Designing a minibinder against a 4-vinyl reductase domain

The starting design is a 63-residue minibinder, two helices joined by a loop, set against a 4-vinyl reductase (4VR) domain-containing protein from Myxococcota.

Target sequence: MFKKSKSEANEPLVKGVAFRSVLTVAEEILGAEEFSRILMSMPIEERHMLQYTIVNTGWYPTSLYRYLLKVLHEESSEGGDELIRKIGAASIRRDVNGVYRMIFKVFSPETVFSVAGRMFTSYYSHGRLEIASGAGEATATYKGCFGFDRLMWIELAGCGEELILAAGGKKPRMDIIRGGDGPDCTMRLRWE

Starting binder: SQEEIKKEIKELKAKLEKLDFEYFDLLRSMGAGSSADSQKRLKEIENAQYVTVTRVIYLEKLL

Modelled complex:
Amino acid sequence: MFKKSKSEANEPLVKGVAFRSVLTVAEEILGAEEFSRILMSMPIEERHMLQYTIVNTGWYPTSLYRYLLKVLHEESSEGGDELIRKIGAASIRRDVNGVYRMIFKVFSPETVFSVAGRMFTSYYSHGRLEIASGAGEATATYKGCFGFDRLMWIELAGCGEELILAAGGKKPRMDIIRGGDGPDCTMRLRWE
Amino acid sequence: SQEEIKKEIKELKAKLEKLDFEYFDLLRSMGAGSSADSQKRLKEIENAQYVTVTRVIYLEKLL
């Protein structure tokens, strides 16, 4: 087993399910041929980790997750920021199970947002999310999300839009209004 | 009575919040070699959530 130094033991980590969801939905969005080309463009060690080593319940370096998003962003034929946002939405749509869809339908927006905050801590080793909501609008404040970069924030904006859809909101839009290139980010979420 | 129904809904929603906390706390604590006990507990929480939320849906229709 790979062993890290004591200083690296506090390395930011991402839950394995996040990796596997991204890989699955990226293939669905891009198609098998383009997805395979992108995977084969990776160095063998990273490709092997992503294809064979990561399991849903495990914790893995955020640096590997950033690399995965970076390669998808850079190497896809039409990718860019919108691809990453779509991957975020599709990933959480895949991950939110049927009982949580029922729960989201019977609760107030405040409760749905607190669930999202707890869900966040099950995916990322560092950071927290607090949401303050009003009518058709909310502010999501992320703090201490060590290891996060711009693409991870774009992915989370897509995730947030999909969660609002799951909760019965329409035409959600989540915009970064502060930060969004390091460990802290503030997003404004609007819906109908 | 409607007051009794509203009271039960409030209690069931509090239970759902507690189950939600337990669910994600367990997911966070699990690792690559998660035990059969942990996976069983996760399923138990999911089942409790299902029973509880369906009761809320039913009771809300009575109001």
């Amino acid at each position: 087993m790979f062993k890290k130094s004591k200083s690296e033991a506090n390395e930011p980590l991402v839950k394995g399910v996040a990796f596997r969801s991204v890989l699955t939905v990226a293939e669905e969005i891009l198609g098998a041929e383009e997805f395979s080309r992108i995977l084969m463009s990776m160095p063998i060690e990273e490709r092997h980790m992503l294809q064979y080593t990561i399991v849903n319940t495990g914790w893995y370096p955020t640096s590997l997750y950033r690399y995965l998003l970076k390669v998808l962003h850079e190497e896809s034929s039409e990718g860019g920021d919108e691809l990453i946002r779509k991957i975020g939405a599709a990933s959480i749509r895949r991950d939110v199970n049927g009982v949580y869809r029922m729960i989201f339908k019977v609760f107030s927006p405040e409760t749905v947002f607190s669930v999202a905050g707890r869900m966040f801590t099950s995916y990322y080793s560092h950071g927290r999310l607090e949401i303050a909501s009003g009518a058709g609008e909310a502010t999501a404040t992320y703090k201490g999300c060590f290891g996060f970069d711009r693409l991870m924030w774009i992915e989370l904006a897509g995730c947030g839009e999909e969660l609002i859809l799951a909760a019965g909101g329409k035409k959600p839009r989540m915009d970064i209004i502060r930060g969004g290139d390091g460990p802290d980010c503030t997003m404004r979420l609007r819906w109908e | 009575s409607q007051e009794e129904i509203k009271k039960e809904i409030k209690e069931l929603k509090a239970k759902l919040e507690k189950l939600d906390f337990e669910y994600f706390d367990l997911l966070r604590s699990m690792g690559a070699g998660s035990s059969a006990d942990s996976q069983k507990r996760l399923k138990e929480i999911e089942n409790a959530q299902y029973v509880t939320v369906t009761r809320v849906i039913y009771l809300e229709k009575l109001l």

The binder's first helix lies along a helical face of the target that includes Tyr100, Ile103, Phe107, Val115 and Arg118. Its loop reaches the target's Lys15, Thr57 and Trp59, and its second helix returns across the target's Val99, Met102 and Val106. All structures and outcomes here are computed, and none has been confirmed by experiment. Each variant is built on the best design so far, called the parent.

1. Ala36Val changes a second-helix residue with no steady target contact. Benchmarked against the parent, the variant ranks about equally for predicted binding. Valine makes no steady contact either, and the edit is dropped.

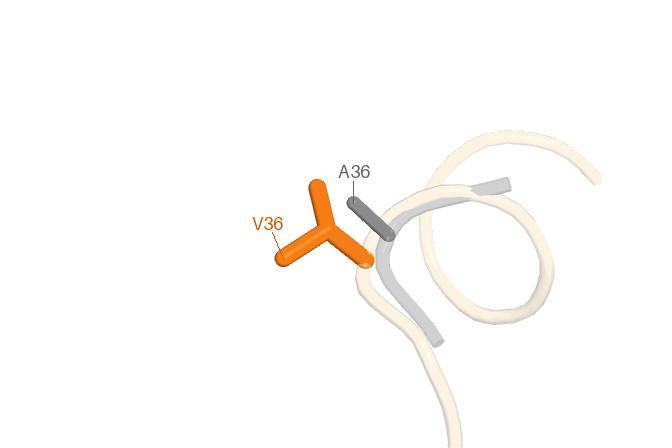
Ala36Val, with no target residue near enough to draw; in the close-ups the old side chain is gray, the new one orange and target residues blue. Only one of the repeated predictions is pictured each time, with dashes for its possible hydrogen bonds; the discussion ignores those that don't recur across predictions.

2. Arg28Lys replaces a first-helix arginine that hydrogen-bonds to the backbone of the target's Thr121, Tyr124 and Ser125, and through its own backbone to Trp59. Under this edit, predicted affinity hardly moves. Lysine loses the side-chain bonds but keeps the backbone one and lies against the target's Trp59 and Ser122, which may compensate. The arginine stays.

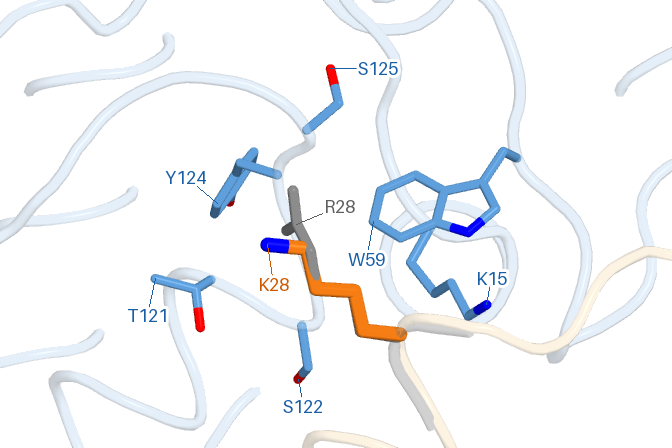
Arg28Lys with the target's Trp59, Thr121, Ser122, Tyr124 and Ser125.

3. Arg28Thr/Met30Leu/Thr54Ser alters that arginine, a loop methionine whose backbone bonds to the target's Lys15 and Trp59, and a threonine that grazes the target's Met102. This variant may well bind less tightly than the parent, by prediction, and is set aside. Thr28 meets the target's Val17 and Tyr123 instead, and binder residues 28, 30 and 31 all lose their hydrogen bonds. The loop seems to have come unmoored, though no single edit can be blamed.

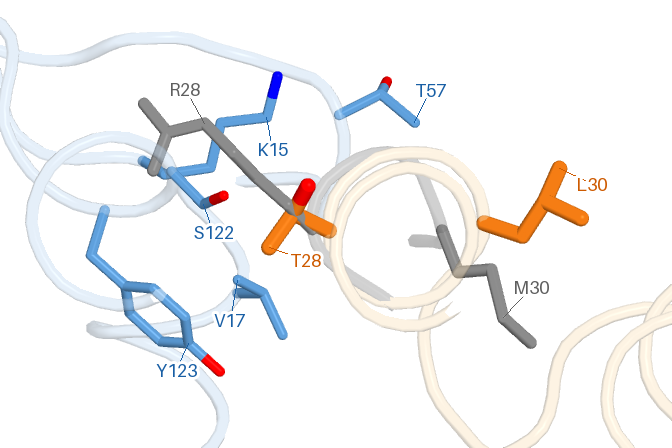
Arg28Thr and Met30Leu with the target's Lys15, Val17, Thr57, Ser122 and Tyr123, the old binder laid onto the new pose.

4. Lys13Glu/Asp20Tyr/Gly31Pro changes a lysine bonded to the backbone of the target's Val106, an aspartate bonded to its Tyr100 and salt-bridged to its Arg118, and a glycine whose backbone bonds to its Thr57. After these edits, the binder shows a large predicted loss in affinity, and they are discarded. Glu13 loses the lysine's bond, Tyr20 lies against the target's Ile103, Phe107 and Val115, and Pro31 keeps the Thr57 bond, though the binder's Met30 loses its bond to Trp59. Charge reversal, bulk or a stiffened loop could each contribute.

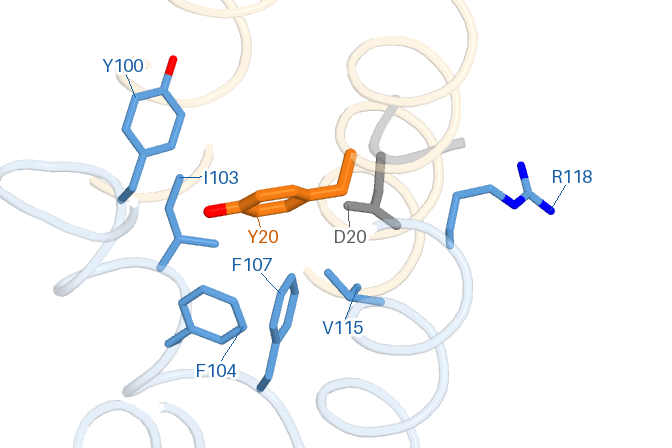
Asp20Tyr with the target's Tyr100, Ile103, Phe107, Val115 and Arg118.

5. Asp20Val changes only that first-helix aspartate, the partner of the target's Tyr100 and Arg118. With it in place, the binder is predicted to outperform the parent. Valine nestles among the target's Tyr100, Ile103, Phe107 and Val115, while the binder's Phe21 gains contact with Ser114 and Val115. This patch is largely nonpolar, and stripping water from a carboxylate here probably costs more than the salt bridge repays. The variant becomes the parent.

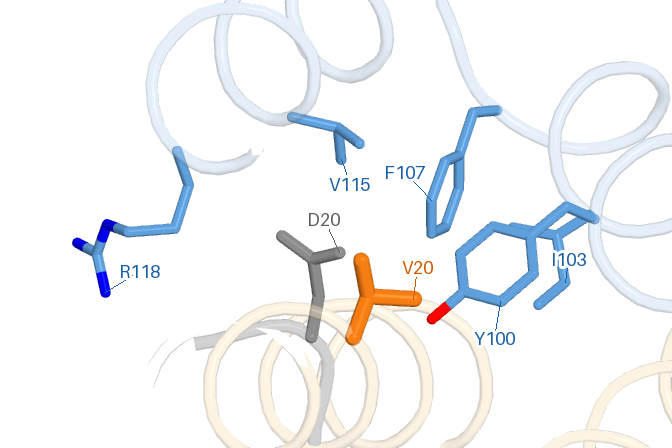
Asp20Val with the target's Tyr100, Ile103, Phe107, Val115 and Arg118.

6. Gly31Ser adds a small side chain to the loop residue bonded to the target's Thr57. The variant ranks level with the parent for predicted binding. The backbone bond survives, so serine apparently fits without adding anything, and glycine stays.

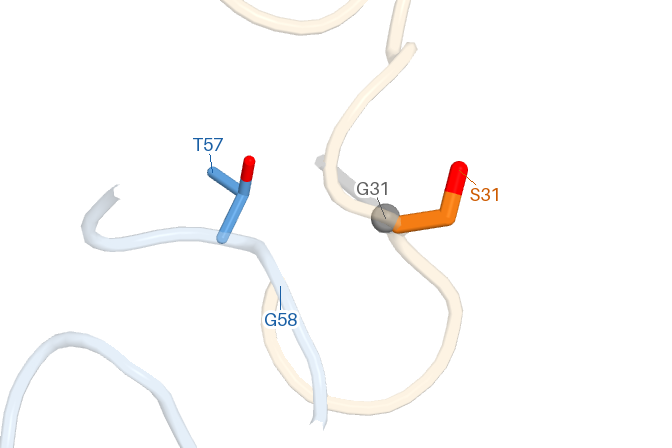
Gly31Ser with the target's Thr57 and Gly58.

7. Gly31Leu/Glu46Asp/Val53Trp alters the same glycine, a glutamate bonded to the target's Asn97, and a valine seated on its Met102, Ile103 and Val106. Predicted affinity falls steeply, and the edits are dropped. Leu31 trades the Thr57 bond for contact with the target's Trp59 and Ser125, Asp46 loses Asn97, and Trp53 loses Val106. The two larger side chains may be levering the binder out of place, but their effects cannot be separated from that of Asp46.

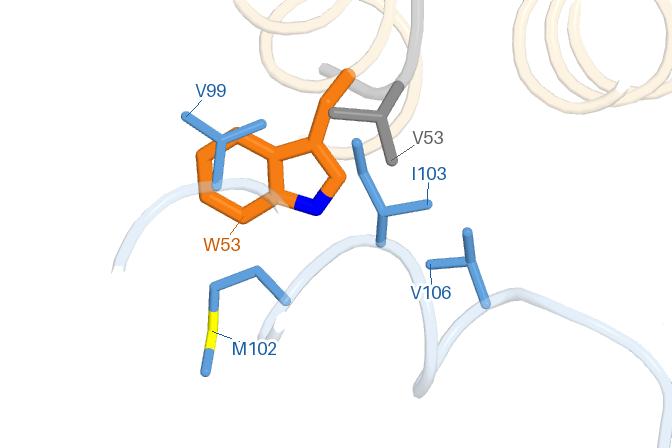
Val53Trp with the target's Val99, Met102, Ile103 and Val106.

8. Glu17Gln removes the charge from a first-helix residue resting on the target's Phe107 and Thr111. Taken alone, this variant is expected to bind about as tightly as the parent. Glutamine makes the same contacts, suggesting that the charge matters little. The parent is unchanged.

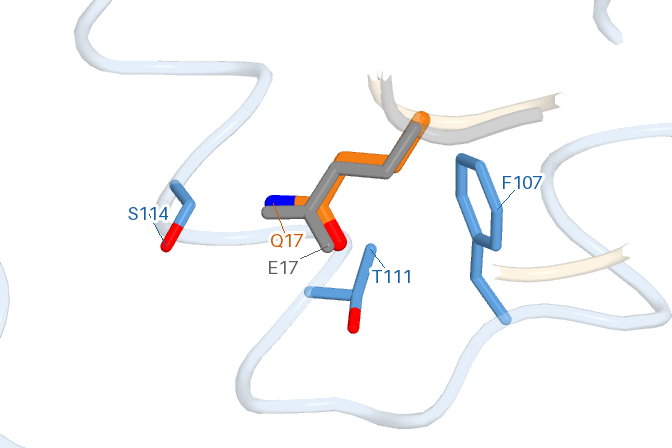
Glu17Gln with the target's Phe107, Thr111 and Ser114.

9. Glu17Leu makes the same position, beside the target's Phe107 and Thr111, hydrophobic. The binder then shows near parity with the parent in predicted affinity. Leucine keeps both contacts, while the binder's Val20 loses Phe107, so the added nonpolar surface may bring no net gain in packing. The edit is not kept.

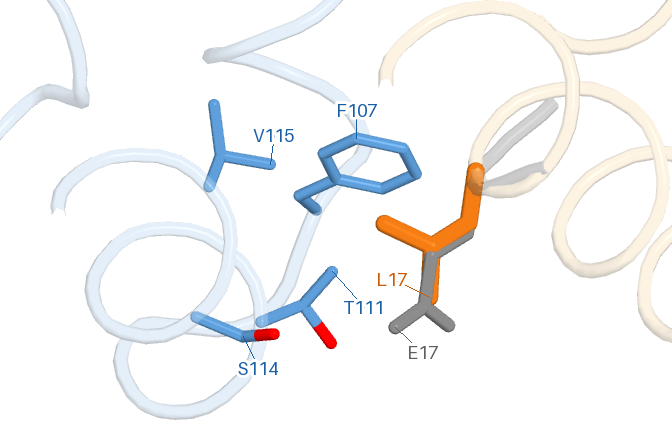
Glu17Leu with the target's Phe107, Thr111, Ser114 and Val115.

10. Ala32Thr enlarges a loop residue that only brushes the target's Val55, Thr57, Gly58 and Tyr60. With threonine in place, the binder roughly matches the parent in the prediction. The new side chain rests on the target's Val55, probably too peripheral a contact to matter, and alanine stays.

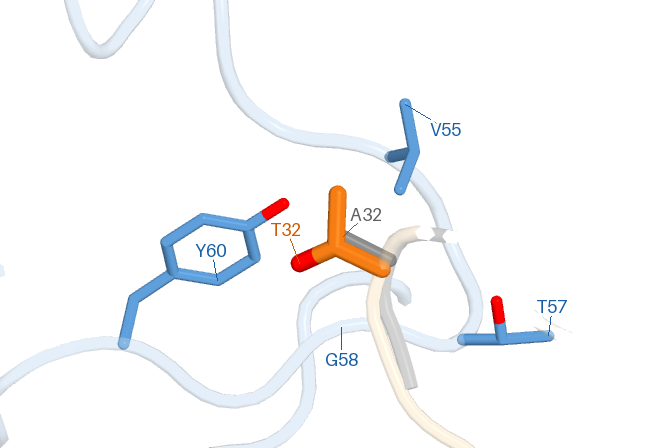
Ala32Thr with the target's Val55, Thr57, Gly58 and Tyr60.

11. Leu16Val/Phe24Ile/Met30Ser shrinks a leucine on the target's Ile103 and Phe107, a phenylalanine on its Tyr100, Arg118, Met119 and Ser122, and the loop methionine on its Thr57. The variant ranks far below the parent for predicted binding and is discarded. It cannot be placed reliably on the target, so its contacts are unknown. Losing nonpolar bulk at several sites at once is a plausible cause.

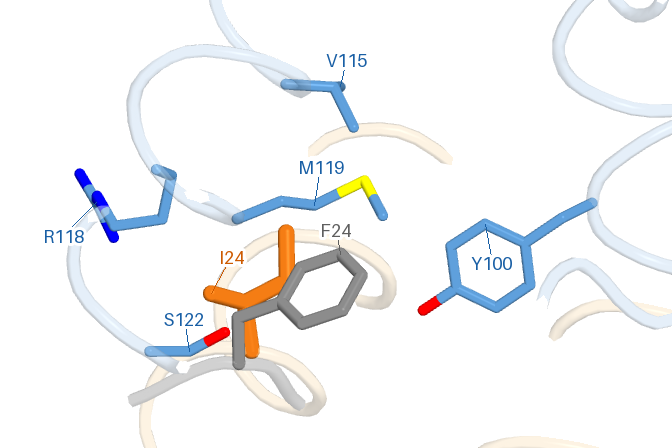
Phe24Ile with the target's Tyr100, Val115, Arg118, Met119 and Ser122.

12. Ile57Leu reshapes a second-helix residue touching the target's Met102. Under this edit, computed affinity is essentially unchanged. Leucine also reaches the target's Val106, but either isomer seems to serve, and isoleucine is retained.

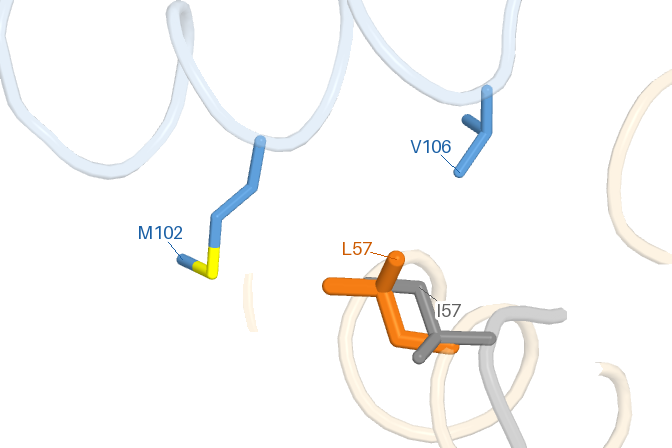
Ile57Leu with the target's Met102 and Val106.

13. Leu27Ala trims a first-helix residue that meets the target's Lys15 through both packing and a backbone hydrogen bond. By prediction, this variant may well bind as tightly as the parent. The packing goes and the bond remains, so the leucine side chain appears dispensable, although the edit is not carried forward.

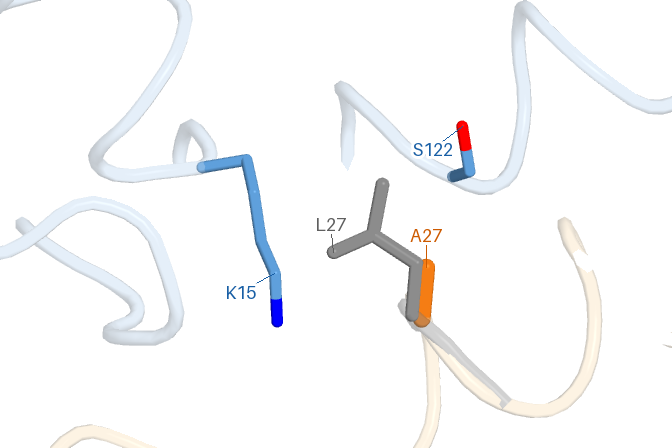
Leu27Ala with the target's Lys15 and Ser122.

14. Leu16Trp/Phe21Asn/Leu27Gly changes the leucine on the target's Ile103 and Phe107, a phenylalanine on its Ser114, Val115 and Arg118, and the leucine beside its Lys15. Afterward the binder shows a large loss in predicted affinity, and the parent stands. Trp16 spreads onto the target's Thr111 and Val115, Asn21 swaps packing for a hydrogen bond to Arg118, and Gly27 keeps its backbone bond. The binder's Val20 also loses the target's Tyr100. Crowding, lost aromatic packing and a helix weakened by glycine are all possible causes.

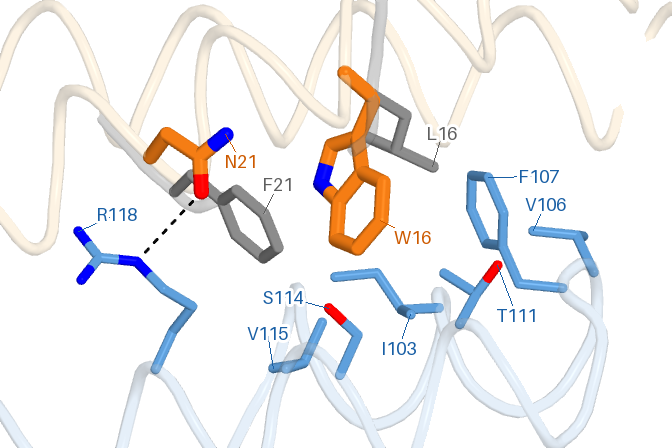
Leu16Trp and Phe21Asn with the target's Ile103, Phe107, Thr111, Ser114, Val115 and Arg118.

15. Gly31Arg puts a long, charged side chain on the loop residue bonded to the target's Thr57. With it in place, the binder is predicted to underperform the parent, so it is dropped. Arginine lies against the target's Trp59 and Ser125 and bonds to the backbone of Thr121, but the Thr57 bond disappears, as does the hold of the binder's Leu27 on the target's Lys15. Leucine here also gave up Thr57 whereas serine kept it, suggesting that large side chains displace the loop.

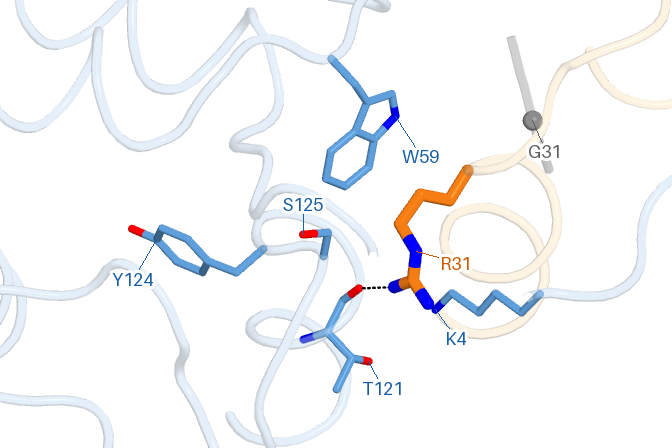
Gly31Arg with the target's Trp59, Thr121, Tyr124 and Ser125, the old binder laid onto the new pose.

16. Ala32Arg places arginine one residue along, where alanine skims the target's Val55, Thr57, Gly58 and Tyr60. The variant ranks about equally with the parent for predicted binding. Arginine leans on the target's Tyr60. As with threonine, the position seems to have room but little to offer, and the edit is not kept.

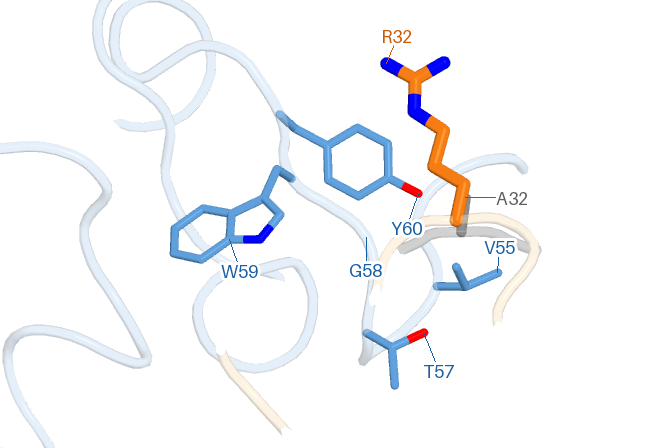
Ala32Arg with the target's Val55, Thr57, Gly58, Trp59 and Tyr60.

17. Glu17Gln/Glu46Tyr/Gln49Glu changes the glutamate on the target's Phe107 and Thr111, the glutamate bonded to its Asn97, and a glutamine that bonds to its Tyr100 and touches Ile103. Under these edits, predicted affinity moves upward, and the variant becomes the parent. Gln17 and Glu49 keep their predecessors' contacts, while Tyr46 covers the target's Val99 and Tyr100 and bonds to the Val99 backbone. Glu17Gln alone changed little, so the gain probably comes from the second helix. The tyrosine's new packing is an attractive explanation, but it is never tested apart from Glu49.

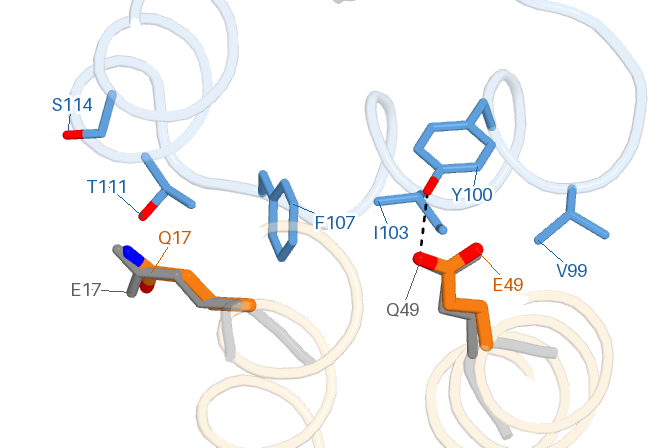
Gln49Glu and Glu17Gln with the target's Val99, Tyr100, Ile103, Phe107, Thr111 and Ser114.

18. Leu16His replaces the first-helix leucine lying on the target's Ile103 and Phe107. Taken alone, this variant is expected to bind far less tightly than the parent, and it is discarded. Histidine keeps both contacts, adds the target's Val106 and bonds to the Ile103 backbone, but the binder's Lys13 loses Val106 and its Gln17 loses Phe107. A polar ring probably suits this greasy patch poorly and unsettles its neighbors.

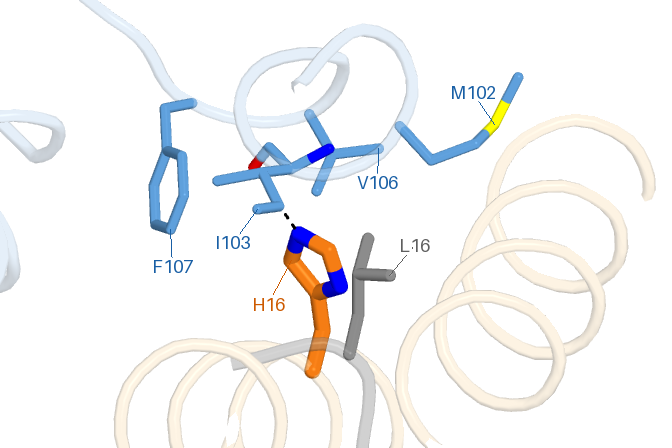
Leu16His with the target's Met102, Ile103, Val106 and Phe107.

The best design is variant 17, which carries Glu17Gln/Asp20Val/Glu46Tyr/Gln49Glu. It ranks far above the start for predicted binding, and its interface is modelled with confidence.

Final binder: SQEEIKKEIKELKAKLQKLVFEYFDLLRSMGAGSSADSQKRLKEIYNAEYVTVTRVIYLEKLL

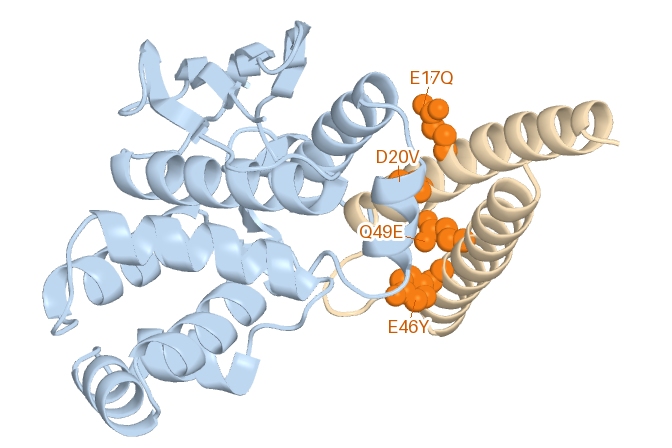
The final complex, with the target pale blue, the binder pale orange and the side chains that differ from the start as orange spheres.

The predictions favor nonpolar side chains of moderate size against the target's Tyr100, Ile103, Phe107 and Val115. The clearest evidence is at binder positions 16 and 20, where leucine beats histidine and valine beats aspartate, even though the polar residues offer hydrogen bonds. The binder's Phe21, Phe24 and Val53 extend this packing and look worth keeping, though they were changed only in combinations. Near the target's Val99 and Tyr100, the favored binder pairs Tyr46 with Glu49.

Around the target's Lys15, Thr57 and Trp59, the predictions favor preserving the backbone hydrogen bonds from binder residues 27, 28, 30 and 31, with arginine or lysine at 28 and glycine or serine at 31. Binder positions 17, 27, 32, 36 and 57 tolerate the single substitutions tried there. What the predictions argue against is polar groups in the hydrophobic patch, a large side chain at binder position 31, and new contacts gained at the cost of the loop's backbone bonds.